# Mutants of a minibinder against a KANL3/Tex30 hydrolase-like domain

The target was a KANL3/Tex30 alpha/beta hydrolase-like domain-containing protein from Euteleostomi.

Target sequence: CLHTYINLVFISLTHGVILTHGAGGDMNYPPLASLASYLAAHGVLCLRFTCKGINLAHRTSVFTTVLKYLKTCKEHKLTGVFLAGRSLGSRAATAVVKSICEADDSFVRGLICLSYPLHSRNKKDKLRDEDLLLIRSPVLFVSGSTDEMCDKSLMENIISKMQSPVQTHWVENANHGMSVKGRTIEDVTEEINKNVLSWIGKTV

Starting binder sequence: LPLRLEDFDVDDFDLVLTITYLRPAGEPRPPPSYDRFRNDLGDDFDVYAVPVRARPSGGRTVLDELVVFFRR

In silico complex, binder last:
Amino acid sequence: CLHTYINLVFISLTHGVILTHGAGGDMNYPPLASLASYLAAHGVLCLRFTCKGINLAHRTSVFTTVLKYLKTCKEHKLTGVFLAGRSLGSRAATAVVKSICEADDSFVRGLICLSYPLHSRNKKDKLRDEDLLLIRSPVLFVSGSTDEMCDKSLMENIISKMQSPVQTHWVENANHGMSVKGRTIEDVTEEINKNVLSWIGKTV
Amino acid sequence: LPLRLEDFDVDDFDLVLTITYLRPAGEPRPPPSYDRFRNDLGDDFDVYAVPVRARPSGGRTVLDELVVFFRR
Repeated sequence: CLHTYINLVFISLTHGVILTHGAGGDMNYPPLASLASYLAAHGVLCLRFTCKGINLAHRTSVFTTVLKYLKTCKEHKLTGVFLAGRSLGSRAATAVVKSICEADDSFVRGLICLSYPLHSRNKKDKLRDEDLLLIRSPVLFVSGSTDEMCDKSLMENIISKMQSPVQTHWVENANHGMSVKGRTIEDVTEEINKNVLSWIGKTV
Repeated sequence: LPLRLEDFDVDDFDLVLTITYLRPAGEPRPPPSYDRFRNDLGDDFDVYAVPVRARPSGGRTVLDELVVFFRR
């Protein structure tokens, strides 16, 4: 619509996304590289970083360092950023947003969670929801409707308790890795990229 | 001294990241960065940005930069 188009024009060249990978991956995972290129082509800067290991506190610390770098960077004079991550990376991004909400920081505009791992594959009775319930920034969840680590009903229940404005996009029949029988990863990635950009444009 | 990606072993850096962005309209292609950057991290780190790729996009250019951190 016209409102969304105007918002995308106004955020061009002034906003960015900080994006990190999940467990066992790196910043060059093709869907993340694809998202970065897509955002950049539409005027939204995308910073990707690699953080080895599965320790959430360490990943959160590195994410915070990267945020501080980009916030003070004179080469890319941004007025705002979104924090984003896939799987474990989305938990780290959430933790950073939580700490920033406590500091009343206006530079971080929102949180993008790609395949948020709400629970383990074989144990749905312990949810990773504490930080989600404490943040207030706008949140986009993009998850597979058959994600083994994010039961749709459980996530919708958590969302109903969150203090944030929340939008969800459920990729039909996608698992945790965003595999959909009968669709290419490129096709699924395109769906995700368009949804992310559209949400960024609505949320500025 | 000129900085190129080939001049660095990426395993020697404390943090490596990639920034992908649309070149601002009307600006020339930026040269490789030879300047050290000081920021809130600068007392603990030297930071360098090295342009590694430029791609056309709808009459504009999308740039990829590799940014590396060295602990002082």

All structures and binding effects described here were predicted by computation, not measured.

## Binder strands 2 and 4

The first mutant, F to K at position 37, scored above the starting design and became the running best. On binder strand 2, F37 had made no stable target contact, whereas K37 lay against target Y69, as the methylene groups of a lysine can against an aromatic ring. The binder also shifted: its L63 met target A40, its V68 met target Y69 and its E65 formed a salt bridge with target R48, while its R55 lost a hydrogen bond to target S37. The gain may have owed as much to this repositioning as to the lysine contact.

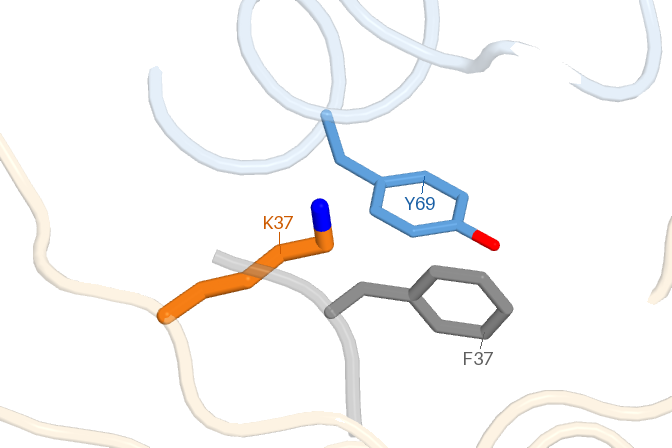
F to K at position 37 near target Y69, with the old binder laid onto the new pose, the old side chain gray, the new one orange and target residues blue. Dashes in these pictures mark polar contacts in a single prediction; only those that persist from model to model count as bonds in the text.

With L to M at position 63, predicted affinity was essentially unchanged, and the leucine stayed. On strand 4, L63 had covered target A40 and A41, and methionine also reached target S37. Either nonpolar side chain seemed adequate for this alanine patch on a target helix.

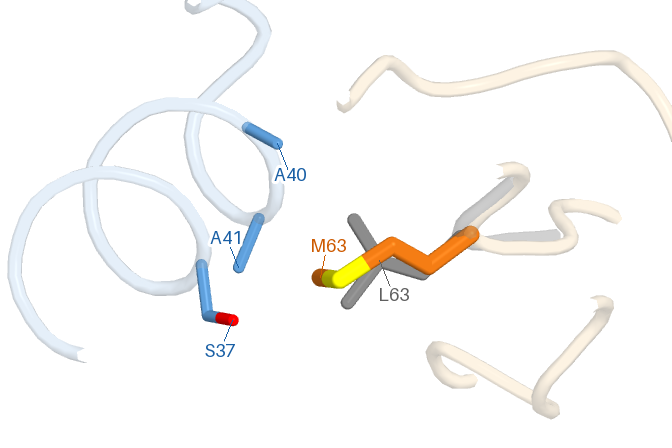
L to M at position 63, with target S37, A40 and A41.

The modelled interaction got stronger with L to Q at position 66, which was carried forward. The strand 4 leucine had only grazed target H76, but the glutamine amide hydrogen-bonded to it, suggesting a better match for the polar imidazole. Elsewhere, binder N39 gained a hydrogen bond to target T65, and binder V47 met target Y69.

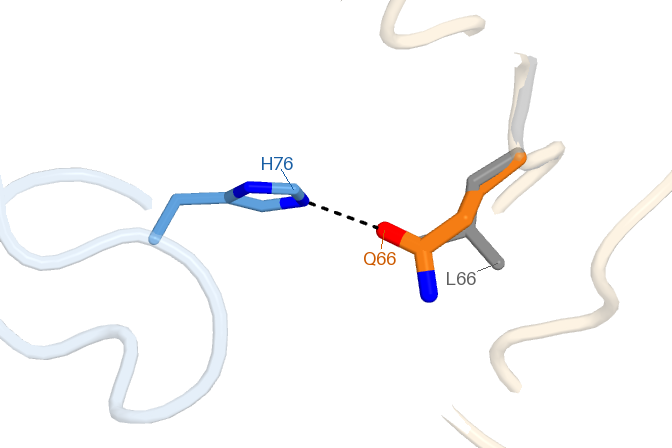
L to Q at position 66, with target H76.

## Binder strands 1 and 3 and the loops

A to S at position 54 ranked far below the running best. Neither residue at this strand 3 position contacted the target consistently, but binder V16 lost its backbone hydrogen bond to target T50, and binder L15 and L22 left target F49 and A41, respectively. New contacts elsewhere did not compensate. The hydroxyl may have disturbed the binder's sheet, and through it the pairing of strand 1 with the target.

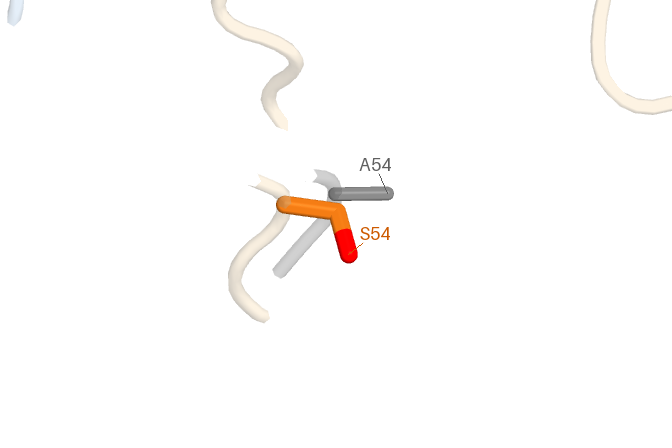
A to S at position 54, with no target residue near enough to draw.

The next mutant combined Y to V at position 21, P to W at position 24 and V to F at position 47, and predicted affinity decreased sharply. On strand 1, Y21 had spanned target L45 and H76, while the shorter valine reached only L45. Position 24 still had no stable partner, and position 47 on strand 3 still met target Y69. Losing the tyrosine ring was one plausible cost, although the mutations were not tested separately.

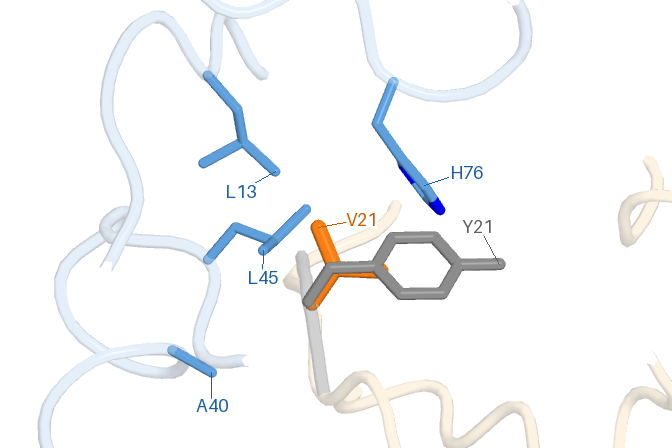
Y to V at position 21, with target L13, A40, L45 and H76.

R to D at position 60 scored about level with the running best and was not kept. Neither side chain in this binder loop engaged the target steadily, which probably explained why reversing the charge mattered so little.

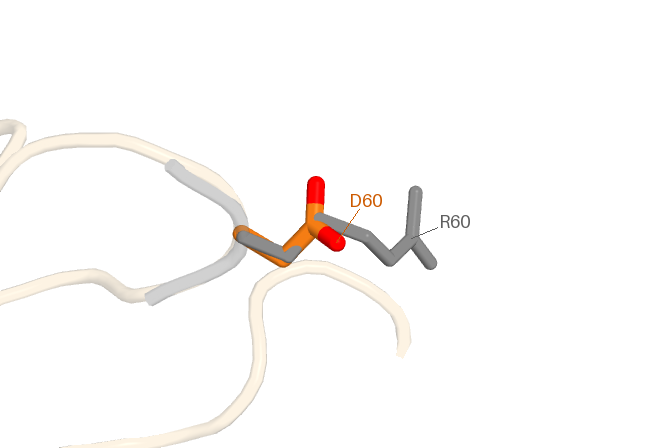
R to D at position 60, with no target residue near enough to draw.

Together, L to R at position 15, V to W at position 16 and L to M at position 41 were expected to reduce affinity. On strand 1, L15 had sat against target F49, V62 and V66, a nonpolar patch poorly suited to a charge, and arginine retained only V62. Binder W16 still touched target M27 but lacked the backbone bond to target T50. In the loop, M41 lost leucine's faint contact with target S61, and nearby binder R38 and N39 lost hydrogen bonds to target K68 and T65. Any of these losses could have contributed.

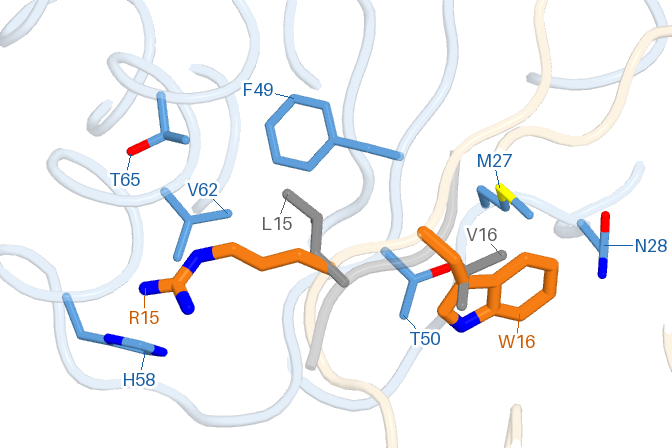
L to R at position 15 and V to W at position 16, with target residues including M27, F49, T50 and V62.

A mutant with I to E at position 19, L to V at position 22 and E to D at position 65 ranked much lower. Previously, binder I19 had nestled among target L45, L47 and H76, binder L22 had met target A41 and G43, and binder E65 had paired with target R48. The mutant could not be placed reliably on the target, so its contacts were unknown. A carboxylate in the largely nonpolar site of position 19 was a likely but unproven cause.

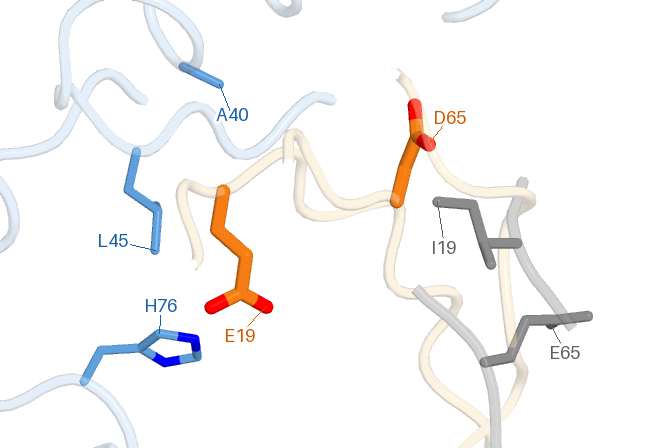
I to E at position 19 and E to D at position 65, with target A40, L45 and H76 and the old binder laid onto the new pose.

The modelled interaction became much weaker with L to Y at position 22, F to P at position 45 and F to Y at position 70. Binder Y22 met target L13 instead of A41 and G43, binder P45 lost a marginal contact with target T65, and binder Y70 traded target Y69 for T65. Strand 2 also lost contacts with target T65, K68 and Y69. Proline lacks a backbone NH and may have distorted strand 3, though its effect was not isolated.

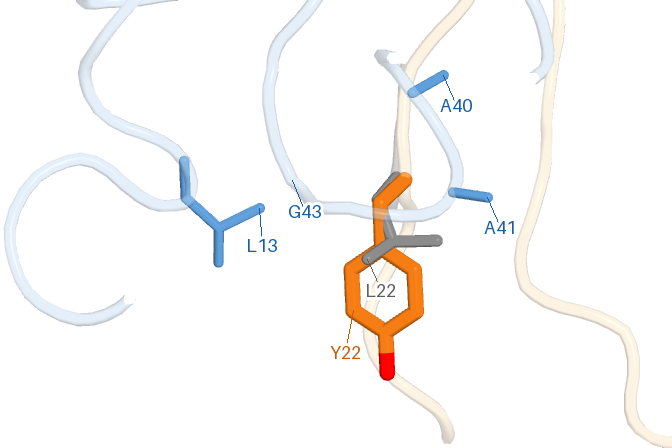
L to Y at position 22, with target L13, A40, A41 and G43.

Combining L to A at position 22, N to D at position 39 and L to D at position 41 gave a mutant that scored below the running best. The small alanine left target A41 and G43 and only brushed target L13 and A40. Neither aspartate held a target contact, so the hydrogen bond from binder N39 to target T65 disappeared, as did that from the binder R38 backbone to target K68. Unlike asparagine, aspartate has no side-chain hydrogen bond donor, which may have mattered at position 39.

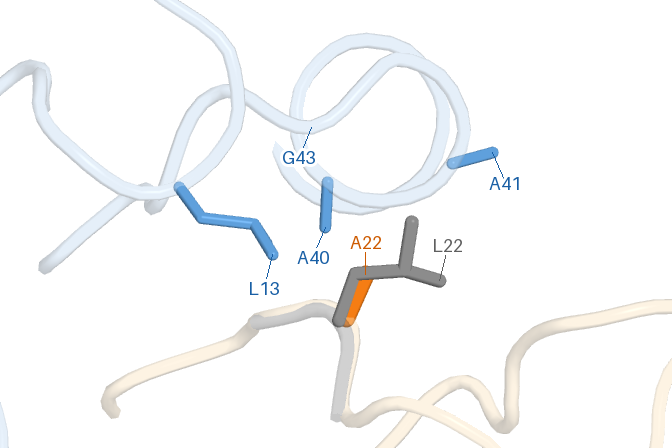
L to A at position 22, with target L13, A40, A41 and G43.

## Binder strand 4 and the face toward the target helices

V to A at position 67 was expected to reduce affinity greatly. The strand 4 valine had no stable target contact, and alanine only skimmed target Y69. Binder K37 left target Y69 for a salt bridge with target E75, binder D40 replaced R38 as backbone partner of target K68, and binder L22 moved from target G43 to L13. Valine favors beta strands and may have supported the sheet that positioned these residues.

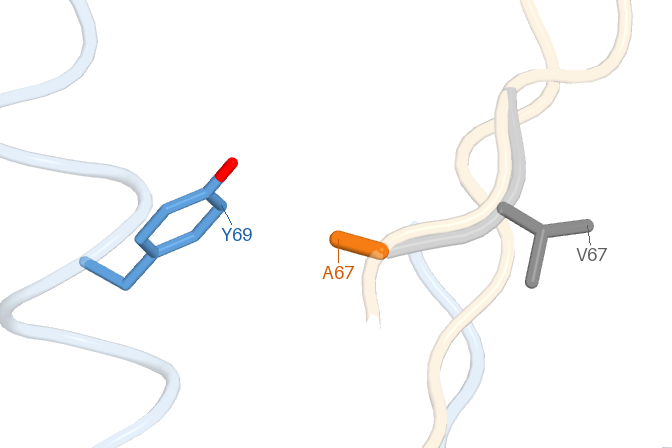
V to A at position 67, with target Y69.

Predicted affinity decreased with three strand 4 mutations: L to R at position 63, Q to R at position 66 and F to I at position 70. Binder R63 stayed on target A40 and added hydrogen bonding to target S37, while binder R66 kept the bond to target H76 and reached target E75. However, binder I70 lost the ring contact with target Y69, and strand 2 lost contacts along the same helix. The added polar contacts apparently did not offset these losses.

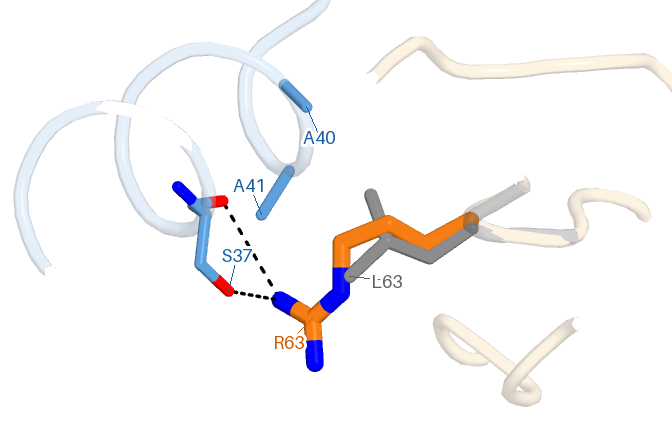
L to R at position 63, with target S37, A40 and A41.

Alone, L to D at position 41 ranked about the same as the running best, which was retained. The loop aspartate hydrogen-bonded to target S61, which leucine had scarcely reached. This suggested that it had not by itself caused the decline of the earlier mutant at positions 22, 39 and 41.

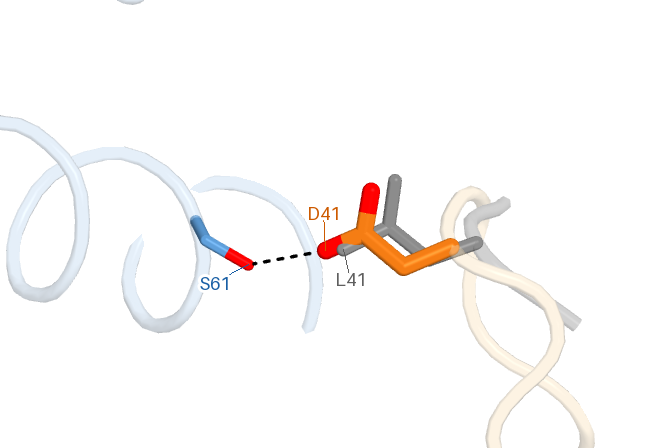
L to D at position 41, with target S61.

K to F at position 37, L to D at position 41 and V to A at position 52 together ranked higher and gave a new running best. The restored F37 lay against target K68 and Y69, where lysine had met only Y69. Binder D41, like leucine, only grazed target S61, position 52 on strand 3 still had no stable partner, and binder L22 left target G43. Phenylalanine had made no lasting contact in the starting design, so its value probably depended on the pose, and no single mutation could be credited.

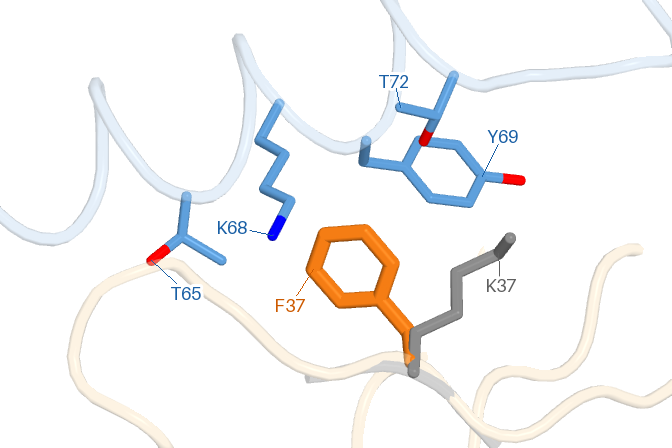
K to F at position 37, with target T65, K68, Y69 and T72.

F to N at position 70 weakened the modelled interaction. The phenylalanine had rested on target Y69, whereas the small, polar asparagine found no steady partner. Binder V67 and F69 now met that tyrosine, but binder L63 left target A40 and A41, and binder E65 exchanged its salt bridge with target R48 for a hydrogen bond to target H76. The ring appeared to help hold strand 4 in place.

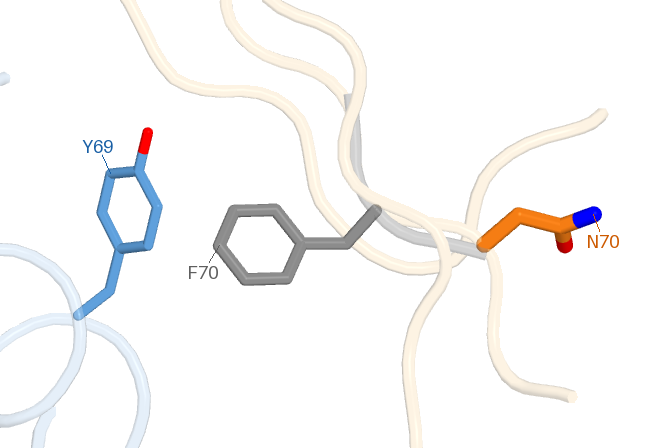
F to N at position 70, with target Y69.

## The whole interface

The best design came from the mutant at positions 37, 41 and 52, and it ranked far above the start, with a confidently predicted interface. Its net mutations were L to D at position 41, V to A at position 52 and L to Q at position 66.

Final binder sequence: LPLRLEDFDVDDFDLVLTITYLRPAGEPRPPPSYDRFRNDDGDDFDVYAVPARARPSGGRTVLDEQVVFFRR

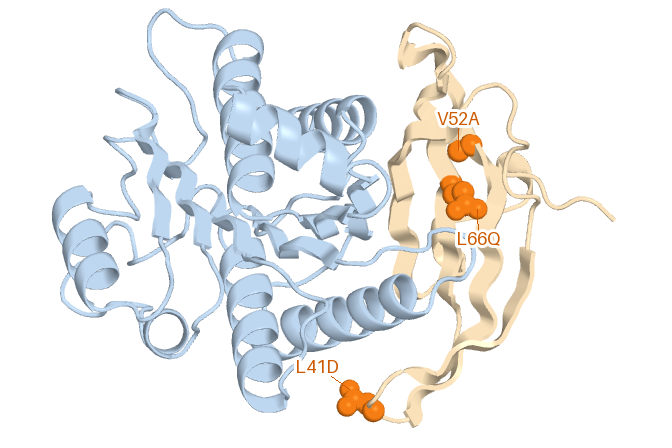
The final complex, with the target pale blue, the binder pale orange and side chains that differ from the start as orange spheres.

The predictions favored a binder whose strand 1 extended the target's sheet, with backbone bonds from binder V16, T18 and T20 to target T50, R48 and C46. Nonpolar or aromatic side chains at binder positions 15, 17, 19 and 21 covered the surface around target L45, L47, F49 and V66.

They also favored surrounding target Y69 with binder F37, V47, V68 and F70, although lysine served at position 37 too. Leucine or methionine at binder position 63 suited target A40 and A41. The favored polar pairs were binder Q66 with target H76, binder N39 with target T65 and binder E65 with target R48.

The predictions disfavored serine at binder position 54 and alanine at 67, despite their minimal target contact, and every mutant that replaced binder F70. Charges at binder positions 15, 19 and 39, valine at 21, replacements at 22 and proline at 45 also looked best avoided, although that evidence came only from combined mutations.